Student: The target is Helicobacter ribosomal silencing factor RsfS, and the site mixes aromatic and aliphatic side chains with acidic loops. How does a minibinder cover the greasy parts while satisfying the polar groups beside them?

The target sequence is: MNQALAKRTQAIAAALDEKKAQDIEIFDVEESEYITDSVVIATALAGKHSYALLDHLKTACKDEKFYHTDEESEDWIIADLGEIMVHIFTDNTRKRFNLEEFLRDHFVRG

The starting binder, 64 residues long, is: QSKPERFLQVVKEVREENVRKKAPRGSVAITEKLLSLFENGKMSMDEIEMDTKFLRVLLARLRQ

Structure prediction before any mutation:
Amino acid sequence: MNQALAKRTQAIAAALDEKKAQDIEIFDVEESEYITDSVVIATALAGKHSYALLDHLKTACKDEKFYHTDEESEDWIIADLGEIMVHIFTDNTRKRFNLEEFLRDHFVRG
Amino acid sequence: QSKPERFLQVVKEVREENVRKKAPRGSVAITEKLLSLFENGKMSMDEIEMDTKFLRVLLARLRQ
């Protein structure tokens, strides 16, 4: 992950942590066939918390362009920031889909 | 409409937009990889739902 992207990704993770997101993980997928270069995955404590996390990201990360957000379900929010994709899950949904394993199996070097 | 039918429908829409928009190589590659996994029986029902949601986000980006 290049230095500029790493700093942006860490700022996003820090904003999520500041608002009490749990189990924040960062995936470097820059050299893969994935459409973004990094992925941030975090767990919300409850559905209202997932929306609060998204609102906080938008406020704290003013320099980021939010191309699209999928807010249809509180148990899984996706924010597309271009080079960075952010996933906010409730705990049960995160465990059910196991996006981390999917990314490791198909896109992460190592 | 079943989860597999919804997946295939959104794949179709993304493919159409990828052609029309001359989409970035990554958008074409991930779409074709996901379709290949589906066609080869390598995608569980939970993964089908997850990939459908992801492809909808991609579709929204392509339509901007």

Tutor: We can compare each edited design with its parent, the best design up to that point. All structures and binding effects here are computed predictions, with no experimental measurements behind them.

Student: Take D51N. The binder's Asp51, in helix 3, only grazes the target's Phe102. What happens?

Tutor: The design ranks far better and becomes the parent. Asn51 rests against Phe102, and the binder's Leu37 now reaches that ring too. A neutral amide is probably easier to bury beside an aromatic ring than a carboxylate, which is costly to strip of water.

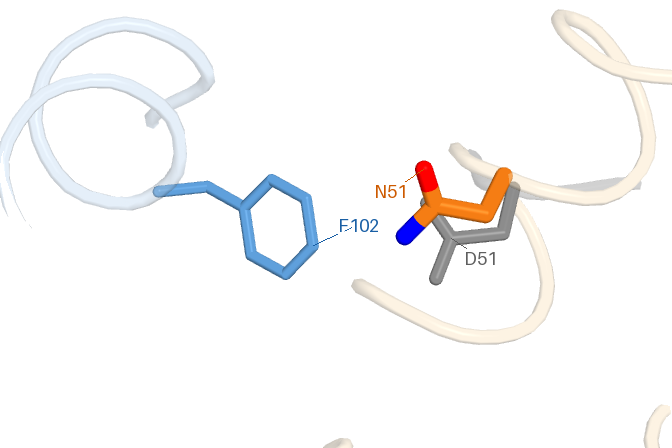
D51N beside target Phe102, with the old side chain in gray, the new one in orange and the target in blue. Dashes in these pictures mark polar contacts in a single prediction; some don't hold up in repeat predictions, and the text doesn't count them.

Student: What about Q1M+N51S? The binder's terminal Gln1 has no lasting contact with the target, while Asn51 meets Phe102.

Tutor: Predicted binding is much weaker, so the parent stays. Met1 finds no steady partner, Ser51 hardly reaches Phe102, and the binder's Arg61 loses the target's Ile35. The shorter serine may leave the ring less covered, but this pair cannot tell us which edit is responsible.

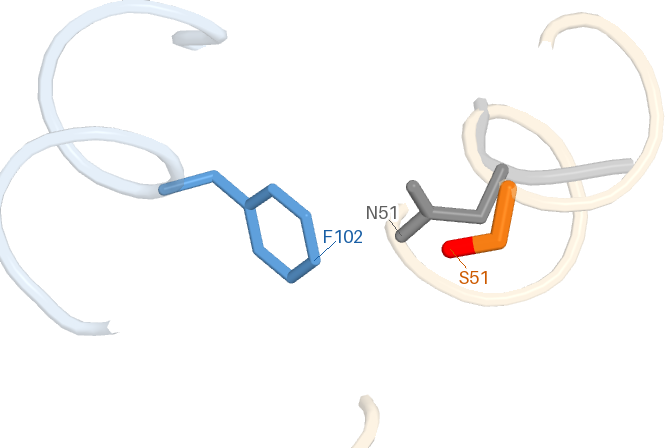
N51S near target Phe102.

Student: In helix 2, the binder's Ile30 touches the target's Glu33, Tyr34 and Phe107, with a backbone hydrogen bond to Glu33. How does I30F fare?

Tutor: It ranks about the same and is not kept. Phe30 retains those contacts and adds the target's Ile35. Meanwhile, the binder's Phe54 leaves Tyr34 and Ile35 for the target's Trp76, Ile78 and His87. The two rings may compete for space, offsetting any gain.

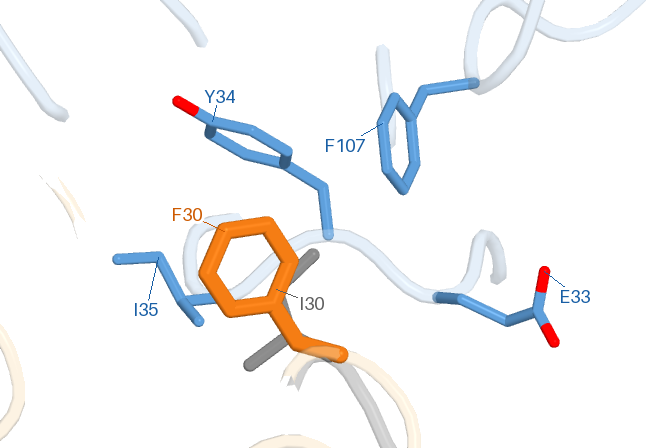
I30F among target Glu33, Tyr34, Ile35 and Phe107.

Student: Next door, the binder's Ala29 lies against the target's Glu33. What does A29M do?

Tutor: Predicted binding is essentially unchanged, and alanine stays. Met29 touches the same glutamate, and its extra length finds no new partner.

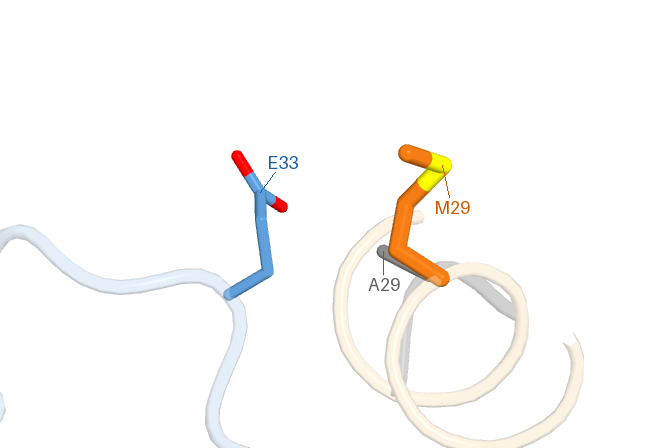
A29M beside target Glu33.

Student: And D46L? Asp46, in binder helix 3, contacts the target's Arg96 and Phe97 and forms a salt bridge with the arginine.

Tutor: The design is level with the parent by the score and is set aside. Leu46 touches both residues without the salt bridge. Either that bridge contributes little, or nonpolar contact makes up for it.

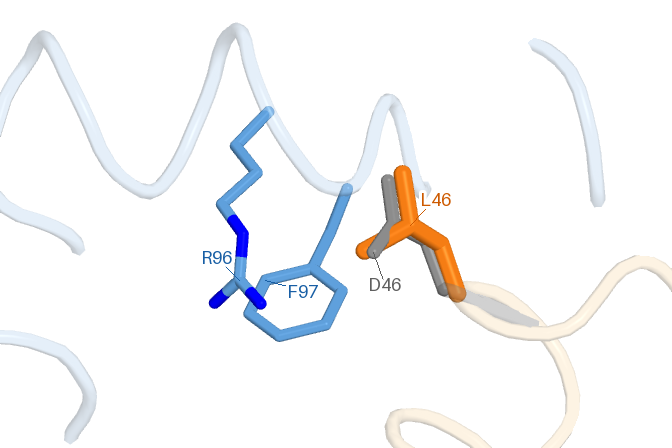
D46L with target Arg96 and Phe97.

Student: Farther along that helix, Arg61 touches the target's Ile35, Tyr67 and Gly82, pairs with Asp80 and hydrogen-bonds to the Gly82 backbone. What follows from R61N?

Tutor: It is predicted to weaken binding, so arginine remains. Asn61 makes only a hydrogen bond to Asp80, and the binder's Val57 trades Asp80 for the target's Asp70. Arginine's reach and positive charge both seem useful here.

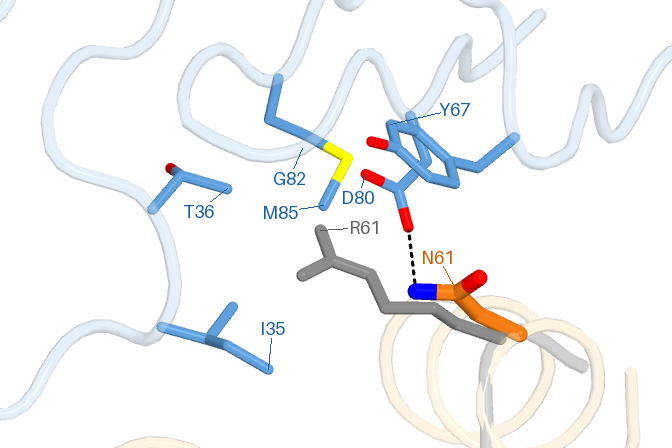
R61N with target Ile35, Tyr67, Asp80 and Gly82.

Student: Its neighbor in the binder, Ala60, sits against the target's His68. How does A60N compare?

Tutor: It ranks far worse and is dropped. Asn60 keeps the contact and even adds a hydrogen bond to His68, so the contacts do not explain the result. Perhaps fitting and desolvating a larger, polar group costs more than the bond returns.

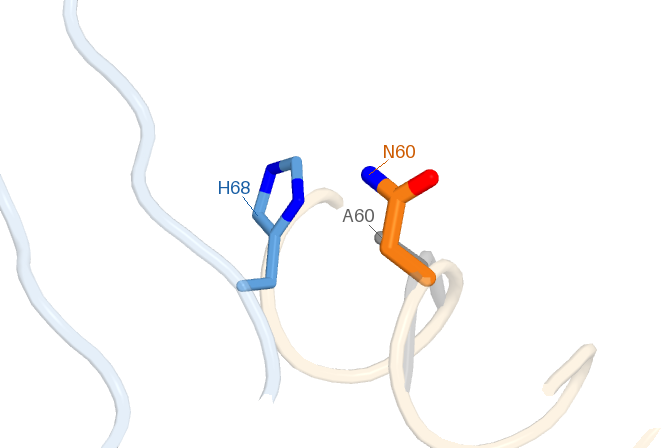
A60N beside target His68.

Student: Gly26, in binder helix 2, just brushes the target's Glu33. What about G26K?

Tutor: This edit is computed to be favorable and joins D51N in the parent. Lys26 forms a salt bridge with the target's Asp37 and hydrogen-bonds to the backbone of Glu30 and Ser32. Its ammonium group probably suits a loop that offers both a carboxylate and carbonyl oxygens.

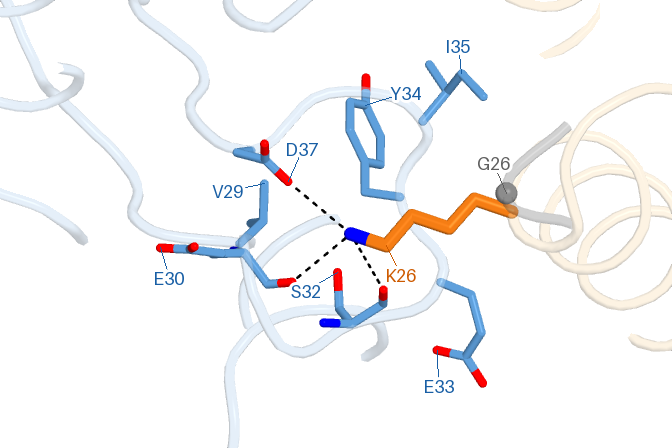
G26K at the target loop that includes Glu30, Ser32, Glu33 and Asp37.

Student: In this parent, the binder's Ala29 still touches the target's Glu33. How does A29M rank here?

Tutor: About even again, and it is not carried forward. Met29 meets only Glu33, while the binder's Lys26 loses its hydrogen bond to Ser32. The added bulk seems to buy nothing.

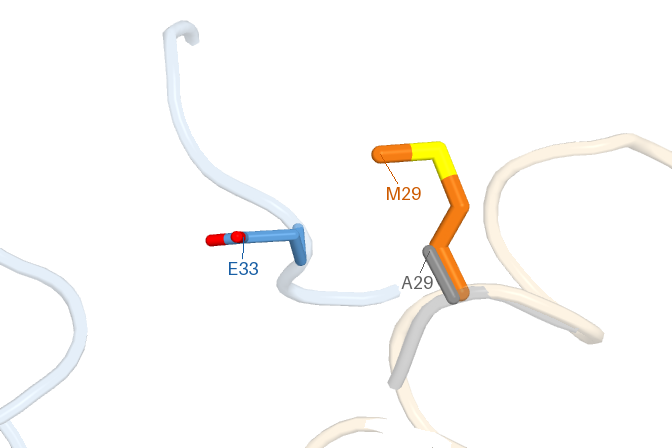
A29M next to target Glu33.

Student: Consider K3S+M50W. The binder's Lys3, in helix 1, is near the target's similarly charged Arg96. Its Met50, in helix 3, nestles among the target's Trp76, Phe97, Leu99 and Phe102.

Tutor: That design is far inferior by the score, and the parent stands. Ser3 has no steady target contact, and Trp50 has the same neighbors as methionine. Removing a like charge should do little harm at the interface, so I suspect the rigid indole fits poorly where a flexible chain can adapt. Neither edit is isolated, though.

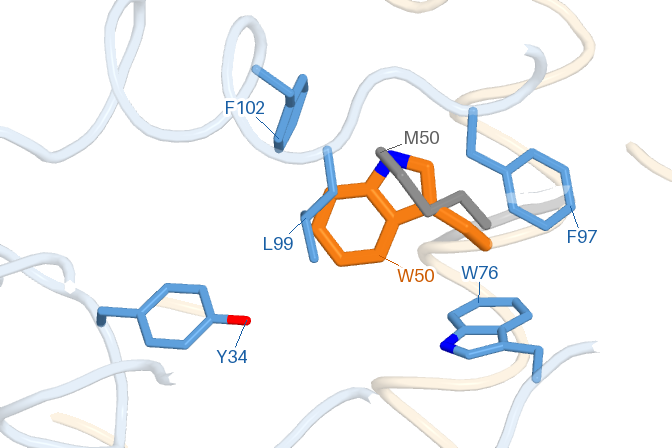
M50W among target Trp76, Phe97, Leu99 and Phe102.

Student: Glu47, also in binder helix 3, leans on the target's Phe102. What does E47D change?

Tutor: Very little in predicted binding, so glutamate stays. Asp47 still reaches Phe102, which suggests the shorter chain suffices. Elsewhere, the binder's Lys26 loses its bond to the target's Ser32.

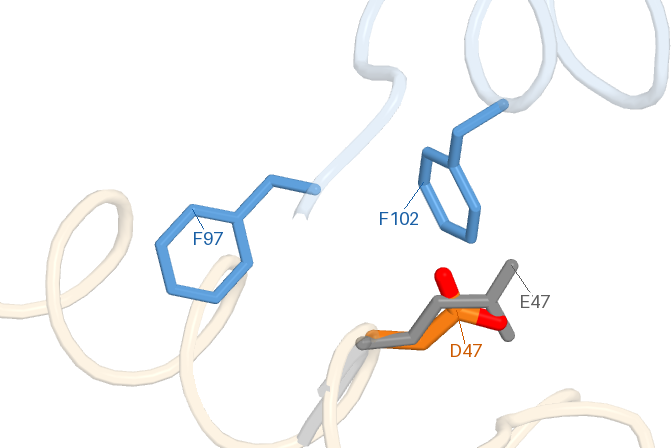
E47D near target Phe97 and Phe102.

Student: How about I30F+N51S? The parent's Ile30 contacts the target's Glu33, Tyr34 and Phe107, and its Asn51 contacts Phe102.

Tutor: The pair ranks alongside the parent and is not adopted. Phe30 adds Ile35 and a backbone hydrogen bond with Glu33, while Ser51 only skims Phe102. The binder's Lys26 gains bonds to the target backbone at Val29 and Thr36, and its Phe54 swaps Tyr34 for Trp76. Its Lys53 loses a contact with Asp70 and a bond to the Trp76 backbone. Gains may cancel losses here, and serine at 51 evidently does not always bring a large net penalty.

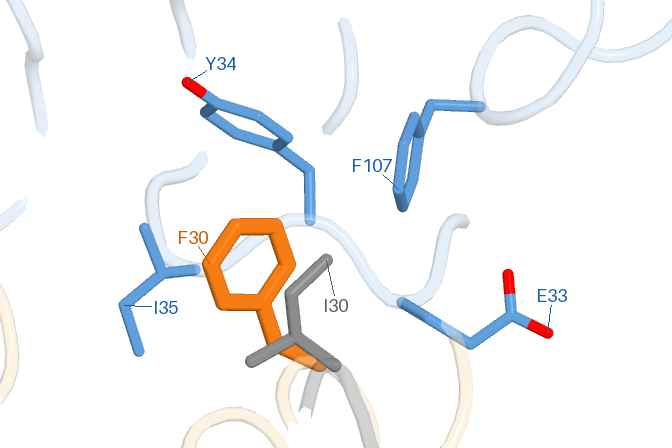
I30F with target Glu33, Tyr34, Ile35 and Phe107.

Student: Arg15, in binder helix 1, makes no consistent contact with the target. What is the effect of R15M?

Tutor: It is computed to be neutral, and the parent is retained. Met15 also stays clear of the target, which likely explains why.

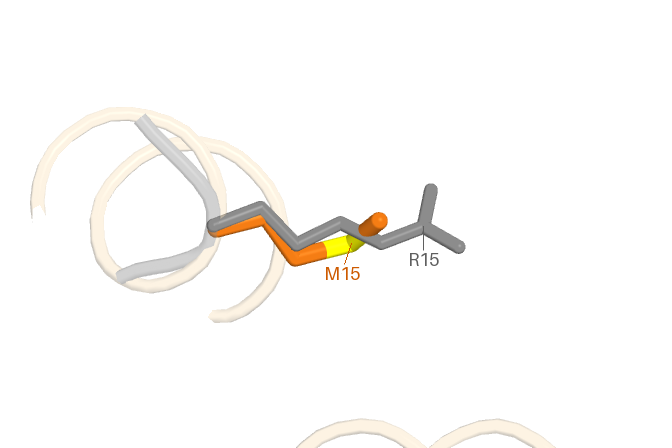
R15M, with no target residue near enough to draw.

Student: What happens with I30F+F54I? The binder's Ile30 meets the target's Glu33, Tyr34 and Phe107, while its Phe54, in helix 3, lies against Tyr34 and Ile35.

Tutor: Predicted binding is stronger, and this design becomes the parent. Phe30 covers Tyr34, Ile35 and Phe107 and makes the backbone bond with Glu33, while Ile54 touches the target's His87. The binder's Lys26 gains bonds to the Val29 and Thr36 backbone, and its Arg61 gains Tyr67, though its Lys53 no longer presses against Asp70.

Since I30F alone is neutral in an earlier parent, a smaller residue at 54 may give the new ring room. F54I never appears alone, so the credit belongs to the pair.

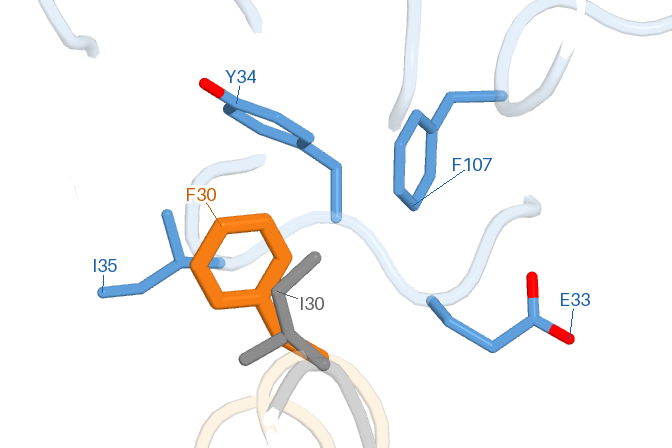
I30F against target Glu33, Tyr34, Ile35 and Phe107.

Student: The binder's Glu47 still rests on the target's Phe102. How does E47N do?

Tutor: The ranking hardly moves, and the edit is left out. Asn47 keeps the Phe102 contact, while the binder's Lys33 loses packing against the target's Glu33. Unlike at 51, removing the charge brings no evident benefit, perhaps because this position stays more exposed to water.

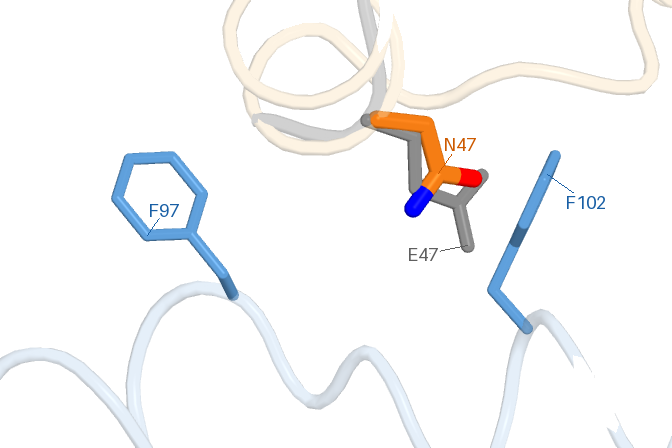
E47N near target Phe97 and Phe102.

Student: And E47Q, at that same glutamate beside Phe102?

Tutor: It is comparable by the score, so Glu47 remains. Gln47 touches the ring as well. The position appears to accept an acid or an amide of either length.

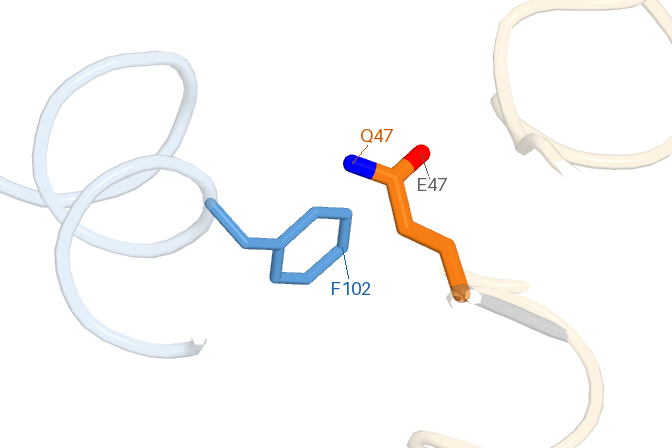
E47Q beside target Phe102.

Student: Lys33, in binder helix 2, touches the target's Glu33, His106 and Phe107, with a salt bridge to Glu33 and a hydrogen bond to the His106 backbone. What about K33F?

Tutor: It is predicted neither to strengthen nor to weaken binding appreciably, and lysine stays. Phe33 contacts His106 and Phe107 but gives up the polar bonds, and the binder's Phe30 loses its backbone bond. The binder's Arg25 now pairs with Glu33, which may compensate.

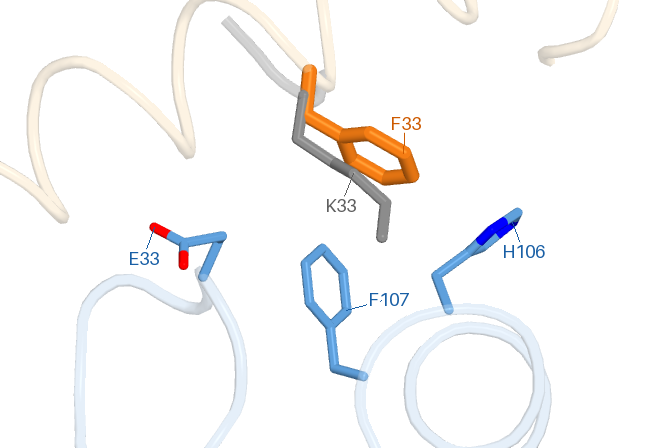
K33F with target Glu33, His106 and Phe107.

Student: Which design ranks best overall?

Tutor: The one carrying G26K+I30F+D51N+F54I. It ranks far better than the start, and its interface is predicted with confidence.

Its sequence is: QSKPERFLQVVKEVREENVRKKAPRKSVAFTEKLLSLFENGKMSMDEIEMNTKILRVLLARLRQ

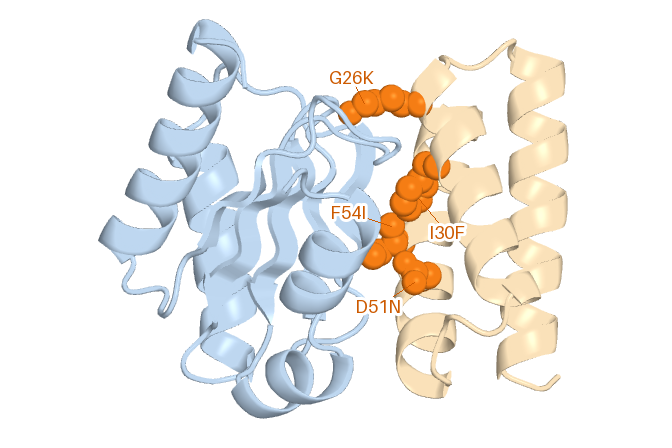
The whole final complex, with the target in pale blue, the binder in pale orange and side chains that differ from the start as orange spheres.

Student: So what does this target want from a binder?

Tutor: The predictions favor a well-fitted nonpolar center with long, positive side chains around it. In the center, the binder's Met50 sits among the target's Trp76, Phe97, Leu99 and Phe102, with neutral Asn51 beside Phe102. An aromatic residue at binder position 30, paired with the smaller Ile54, covers the target's Tyr34, Ile35 and Phe107.

Around that center, the binder's Lys26 and Arg61 reach the target's Asp37 and Asp80, respectively, along with nearby backbone oxygens. Its Lys53 pairs with Asp70, though no edit tests that bridge. Binder positions 15, 29, 33, 46 and 47 tolerate the substitutions tried without gaining from them.

The predictions argue against an acid at 51, a short neutral replacement for Arg61, and asparagine in place of the small Ala60. Tryptophan at 50 and serine at 51 also call for caution, although that evidence comes only from paired edits.